The target is a pectinesterase inhibitor domain-containing protein from Actinidia.

Target sequence: MTIRATSEHTKLAISMASKITTNSETASQLASIVGDCKDSYIDALDNLKEMMNALPSRDVGIMNSMLSAAIMDFSDCDDEFSGLNSPLLEFDAKLTKMTSNGLALIKLWSFIVVEVHIGC

Starting binder sequence: NPTLIERLDPLFKRLPYPEVHALFLRVRAALEAEIRRLEAVVRSPASSEQAKEDARREIRLLTLTIPALGRRVGRKGRVDARREGEAAAA

Folding the sequences together gives this model.
């Protein structure tokens, strides 16, 4: 559920990025960086989709790897604005927080499941 | 425990693109070889059902990891080229 909300918010970030890049008044340097961020968000959506596909089978390895990759995709966008004011900063912060919270819960859930099986 | 993508990301960010590309090709080849080994485990009558299921899960993980790494390497190449172009124009 939380990761589905993260995917929906990523789509909003993609929509905002598209709006910025297609606005004729956007400076070319900004449009280039936001275009790279849009690509990173599309990659993050793919990673979140694969995470959600792994959820019914509780494939913790895939869930962990795909959420971590999505966090890195959001971080990459912020890194590209080094020294510039990012119009996507709040999107990236929220997406990173939502994804990190999901990852932490999955790691905790994995630990509990392993301990229950071993502890028996 | 860090994922393979998490382990590689600091190296990908530190190294220049040609070295990142070479590292990716080596990692991809190793992952493809491991997938083939795991596929043999799945097919073998000597493998337990648990070993086959563990192998299937790992194959799924590695199959997704390769393109995820490839996308990150591709972005590294584009970002480095843009930064070089900006430095030259400055």
């Amino acid at each position: 559920m939380t990761i589905r909300a993260t995917s929906e918010h990523t789509k909003l970030a993609i929509s905002m990025a598209s709006k910025i890049t297609t606005n004729s008044e956007t400076a070319s340097q900004l449009a280039s960086i936001v275009g790279d961020c849009k690509d990173s968000y599309i990659d993050a959506l793919d990673n979140l989709k694969e995470m959600m596909n792994a959820l019914p089978s509780r494939d913790v390895g895939i869930m962990n790897s795909m959420l971590s990759a999505a966090i890195m995709d959001f971080s990459d966008c912020d890194d590209e604005f080094s020294g510039l004011n990012s119009p996507l900063l709040e999107f990236d912060a929220k997406l990173t927080k939502m994804t990190s919270n999901g990852l932490a819960l999955i790691k905790l859930w994995s630990f509990i499941v392993v301990e229950v099986h071993i502890g028996c | 425990n860090p994922t393979l993508i998490e382990r590689l990301d600091p190296l990908f960010k530190r190294l220049p693109y040609p070295e990142v590309h070479a590292l990716f090709l080596r990692v991809r080849a190793a992952l493809e070889a491991e997938i083939r080994r795991l596929e043999a485990v799945v097919r073998s009558p000597a493998s337990s059902e648990q070993a086959k299921e563990d192998a299937r899960r790992e194959i799924r993980l590695l199959t997704l990891t390769i393109p995820a790494l490839g996308r990150r390497v591709g972005r590294k190449g584009r970002v480095d080229a843009r930064r070089e172009g900006e430095a030259a124009a400055a």

All structures and binding effects described here are computed estimates, and none has been tested experimentally.

## Trial 1: R57Y

What happens when R57, in the binder's third helix, becomes tyrosine?

Result: R57Y is predicted to be damaging and is dropped. R57 only grazes target D59, yet the variant cannot be placed reliably. Lost attraction to that aspartate may contribute, though so light a contact explains little.

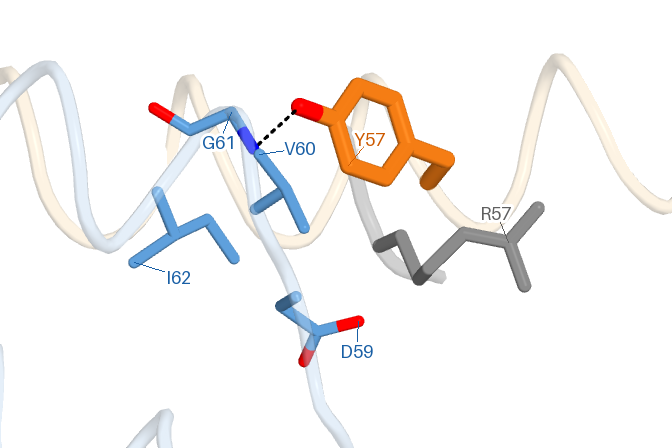
R57Y near target D59 and I62, with the old side chain gray, the new one orange and target residues blue. These views use one predicted model apiece and draw its polar contacts as dashes; the text follows the consensus of the predictions, so the two can differ.

## Trial 2: R82A

Can alanine replace R82, farther along the same helix?

Result: The calculation disfavors R82A, so arginine stays. R82 forms salt bridges with target D36 and E80. Alanine has neither the reach nor the charge for these, which probably explains why the modeled placement becomes uncertain.

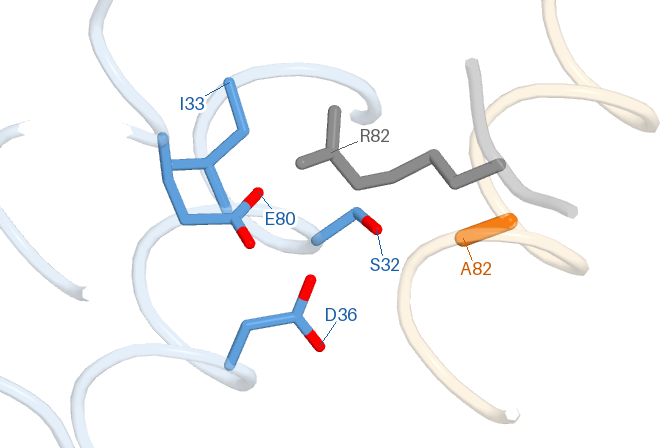
R82A beside target S32, D36 and E80.

## Trial 3: L61N

How does asparagine compare with leucine at position 61 of helix 3?

Result: L61N is expected to reduce affinity and is discarded. L61 rests against target I62, and with asparagine no dependable binding arrangement emerges. A polar amide is likely a poorer partner for that hydrophobic side chain.

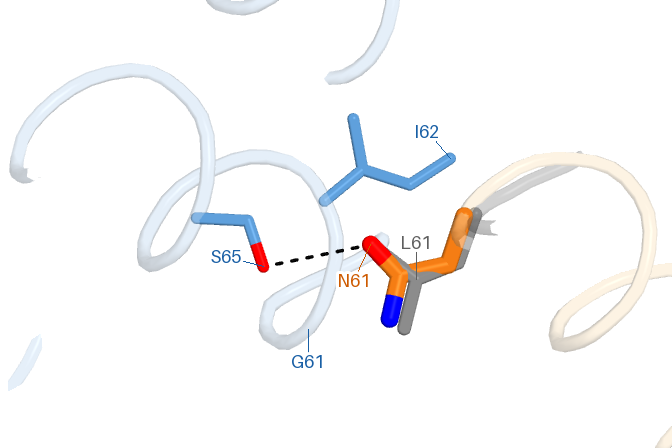
L61N beside target G61, I62 and S65.

## Trial 4: R75N

What does asparagine do in place of R75 in helix 3?

Result: R75N is inferior by the score, leaving the baseline unchanged. R75 hydrogen-bonds to target S40 and makes salt bridges with D43, D73 and D76. The variant's position is uncertain, plausibly because a short, neutral side chain cannot tie these acids together.

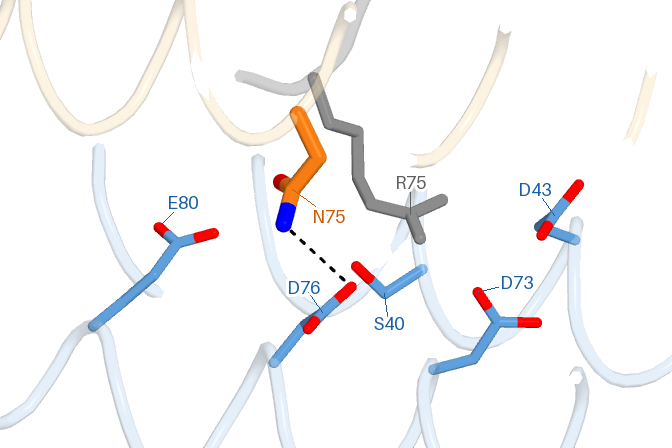
R75N among target S40, D43, D73 and D76.

## Trial 5: E39L

Does it matter if E39, in helix 2, becomes leucine?

Result: E39L is predicted to be advantageous and enters the baseline. Neither side chain contacts the target consistently, so any explanation is indirect. Removing a negative charge may suit the acidic site, or leucine may stabilize the helix.

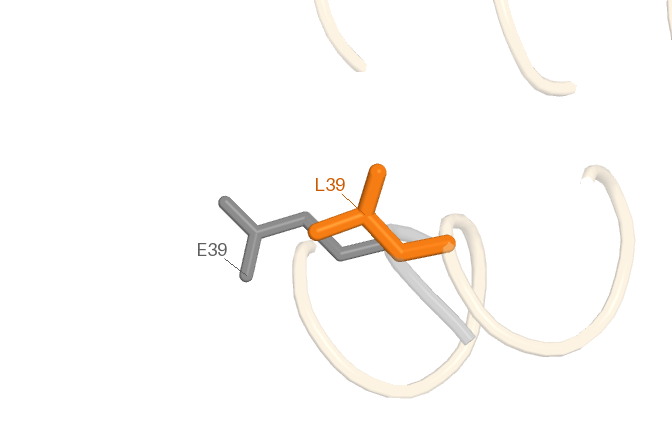
E39L, with no target residue close enough to show.

## Trial 6: I5A, R71K, G85A

What follows from combining I5A in helix 1 with R71K and G85A in helix 3?

Result: The calculation favors the set, and all three carry forward. A5 touches target M72, as isoleucine did. K71 stays against target D43, trading a hydrogen bond with N47 for a salt bridge with D46. Position 85 remains off the interface, where alanine may steady the helix.

Elsewhere, binder K13 gains a hydrogen bond to target S75, while binder R72 loses its salt bridge to D73. No single mutation can be credited.

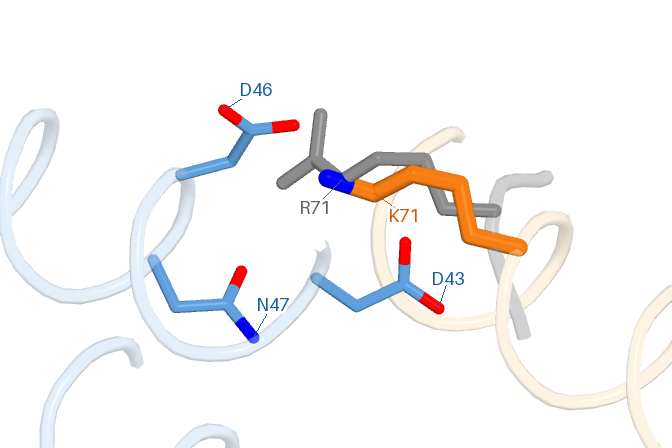
R71K beside target D43, D46 and N47.

## Trial 7: K13T, V79A, R83N

How does the binder fare with K13T in helix 1 plus V79A and R83N in helix 3?

Result: The combination is predicted to be severely damaging and is rejected. In the baseline, K13 engages target S75 and D79, binder V79 lies against target D36 and E80, and R83 bonds to E80's side chain and backbone. The variant has no trustworthy placement. Losing two positive charges and some bulk is a plausible cause, but the effects cannot be separated.

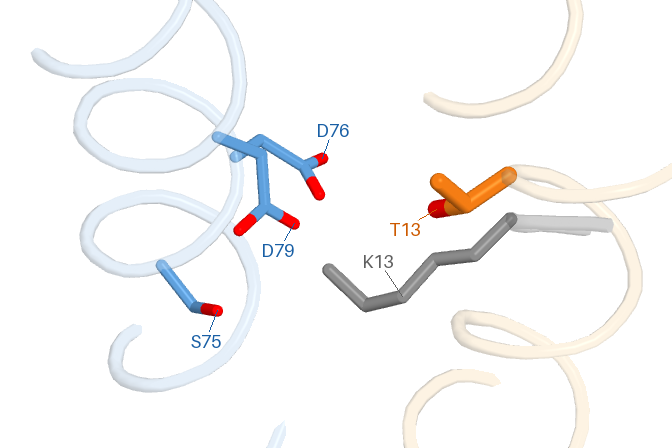
K13T near target S75, D76 and D79, with the variant overlaid on the earlier design's pose.

## Trial 8: K13N, V79R

What if the binder takes K13N and V79R together?

Result: This pair is far inferior by the score and is set aside. Again the model cannot settle on a placement. Asparagine cannot reproduce K13's salt bridge to target D79, and arginine may crowd the spot valine occupies against D36 and E80, despite its complementary charge. Either mutation could be responsible.

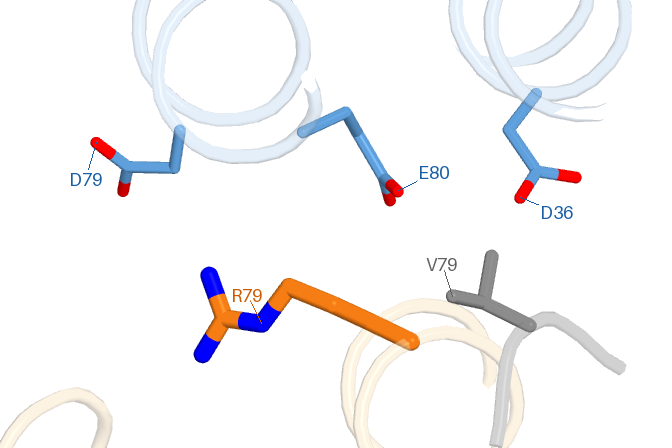
V79R beside target D36, D79 and E80.

## Trial 9: R7E

What is the effect of reversing the charge of R7 in helix 1?

Result: R7E is disfavored by the calculation, and arginine remains. Neither residue has a lasting target contact. Longer-range repulsion from the acidic site is one possible reason.

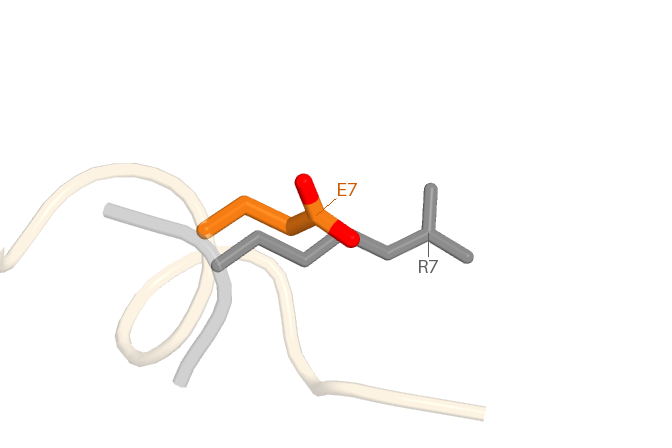
R7E, with no target residue within drawing range.

## Trial 10: R75E

And what about a charge reversal at binder R75?

Result: R75E is expected to reduce affinity sharply and is discarded. In the baseline, R75 touches target D39 and S40 and pairs with D43, D73 and D76. Glutamate would face like charges there, and no reliable placement is found. Together with R75N, this suggests the position needs a positive side chain.

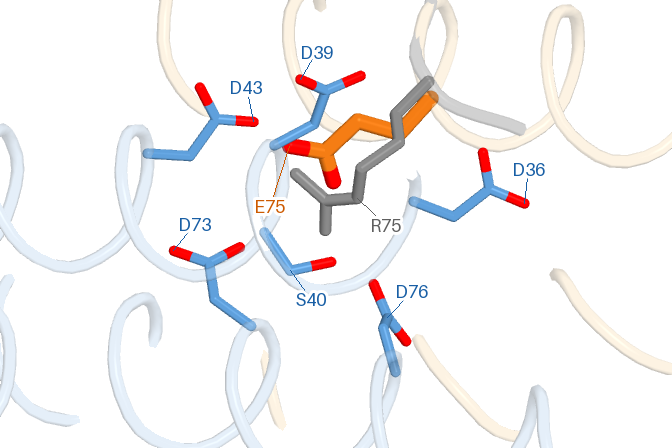
R75E among target D39, S40, D43, D73 and D76, with the variant overlaid on the earlier design's pose.

## Trial 11: A30E, E84R

How does A30E in helix 2 play out alongside E84R in helix 3?

Result: The pair is superior by the score and joins the baseline. Neither position holds a target contact before or after, but binder K76 gains a salt bridge with target D76. That bridge and the more positive net charge may help, though neither mutation is tested alone.

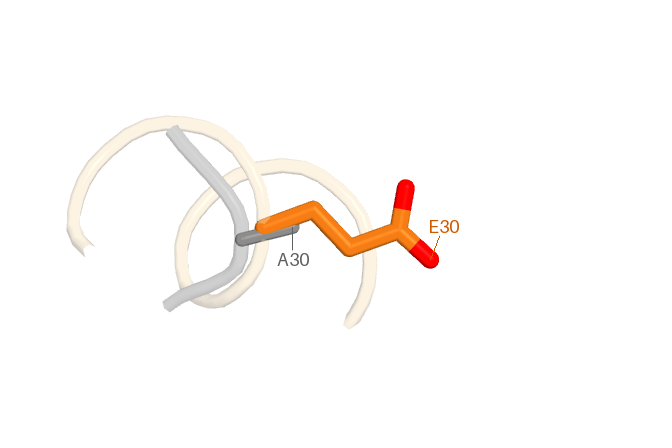
A30E, with no target residue nearby to draw.

## Trial 12: G74E

What changes when G74 in helix 3 becomes glutamate?

Result: G74E is predicted to be tolerated, with essentially no change, and is not adopted. Neither residue engages the target, although binder R82 now touches target S32. Added negative charge is thus not penalized everywhere.

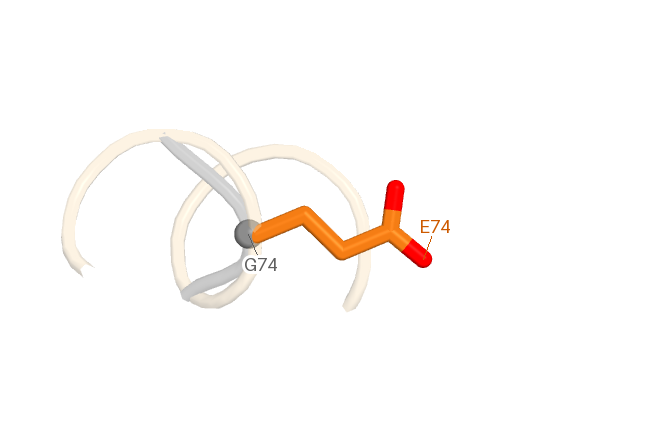
G74E, with no target residue close enough to include.

## Trial 13: N1E, E6Y, T65L

What comes of N1E in the opening loop, E6Y in helix 1 and T65L in helix 3?

Result: The calculation strongly disfavors this set, so the baseline stands. Y6 still touches target M72 but gives up glutamate's contact and hydrogen bond with S68. L65 loses threonine's faint contact with target S65, and position 1 stays unengaged. Binder K76 also loses its bridge to target D76. These polar losses may matter, but no one mutation can be blamed.

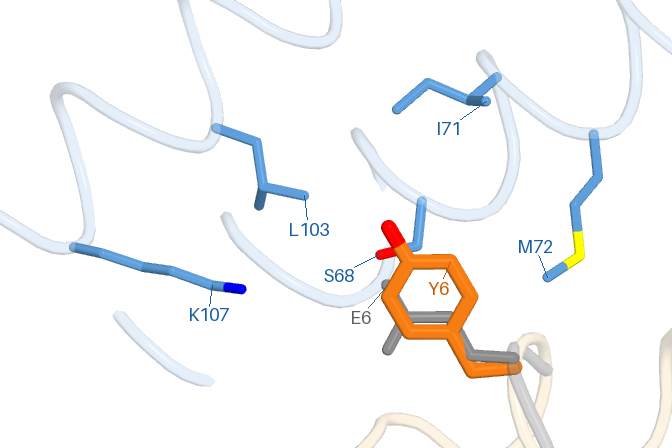
E6Y near target S68, I71 and M72.

## Trial 14: P67K

What does lysine do in place of P67, within helix 3?

Result: P67K is expected to enhance affinity and is kept. Proline has no persistent target contact, whereas lysine brushes target E50. Binder R82 also meets target S32, but it did so in trial 12 without benefit. Likelier reasons are the added positive charge or a more regular helix without proline.

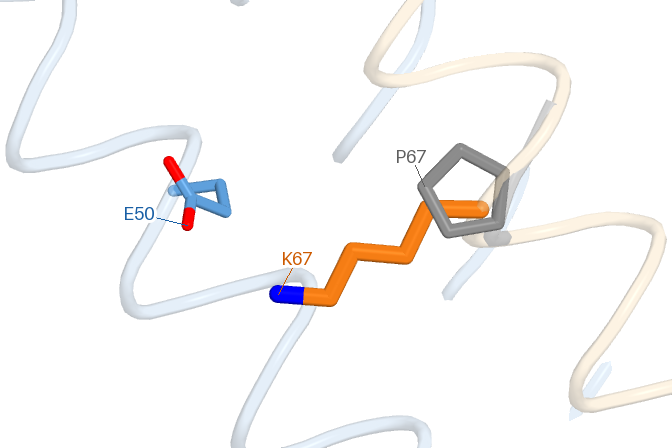
P67K near target E50.

## Trial 15: D9Y, L61N, T63I

How does D9Y in helix 1 combine with L61N and T63I in helix 3?

Result: The trio is predicted to be highly damaging and is dropped. Y9 removes a like-charge encounter with target D76 and touches S68 and A69 as well as M72. N61 stays against target I62 and hydrogen-bonds to S65, while position 63 remains out of contact.

Binder T3 gains contact with target N64, but binder A5 and E6 leave M72, and R82 leaves S32. The new contacts do not add up to a better design. L61N, already disfavored alone, may contribute.

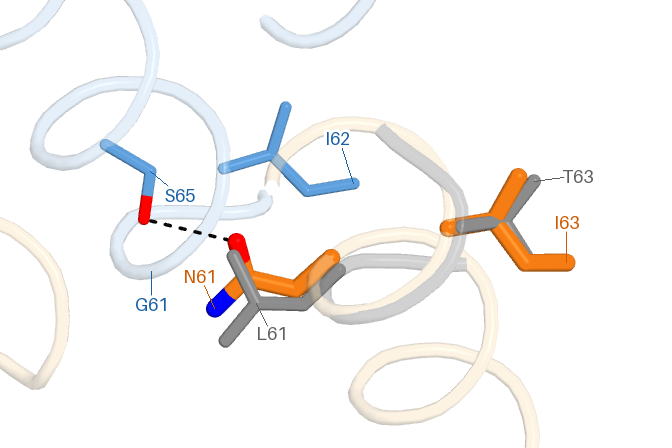
L61N and T63I near target G61, I62 and S65.

## Trial 16: T65Q

How does glutamine compare with T65 in helix 3?

Result: T65Q scores about level with the baseline and is not retained. Glutamine turns a marginal contact with target S65 into a hydrogen bond, and binder T3 gains contacts with target N64 and S68. Binder A5 and E6 lose contact with M72, so gains and losses may cancel.

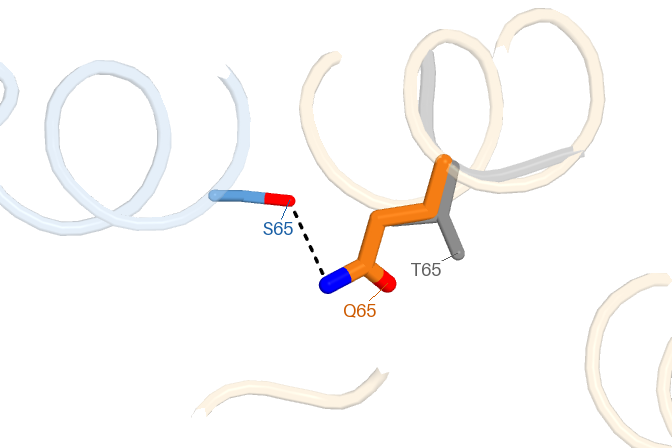
T65Q beside target S65.

## What the predictions favor

The best design is the baseline from trial 14, carrying I5A, A30E, E39L, P67K, R71K, E84R and G85A. It is far superior to the start by the score, and its interface is modeled with confidence.

Final binder sequence: NPTLAERLDPLFKRLPYPEVHALFLRVRAELEAEIRRLLAVVRSPASSEQAKEDARREIRLLTLTIKALGKRVGRKGRVDARRRAEAAAA

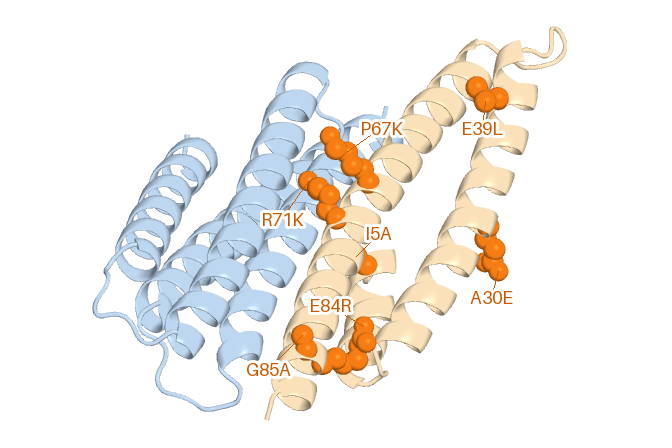
The final complex, with the target pale blue, the binder pale orange and side chains that differ from the start as orange spheres.

The predictions favor long, positive side chains facing the target's acidic helices. Single mutations support binder R75, which bridges target D43, D73 and D76, and binder R82, which reaches D36. Other binder-to-target salt bridges extend this network: K13 to D79, K71 to D46, R72 and K76 to D76, R78 to D39, and R83 to E80.

Hydrophobic contacts complete the modeled interface, with binder L61 and L64 against target I62, and helix 1 across M72. There, binder E6 also hydrogen-bonds to target S68. Keeping binder K13, V79 and E6 looks prudent, although they were changed only in combinations.

The calculations argue against neutralizing or reversing R75, truncating R82, or putting asparagine at L61. Even binder positions with little or no contact matter: R57Y and R7E are disfavored, while E39L and P67K are favored, consistent with a general preference for a more positive binder.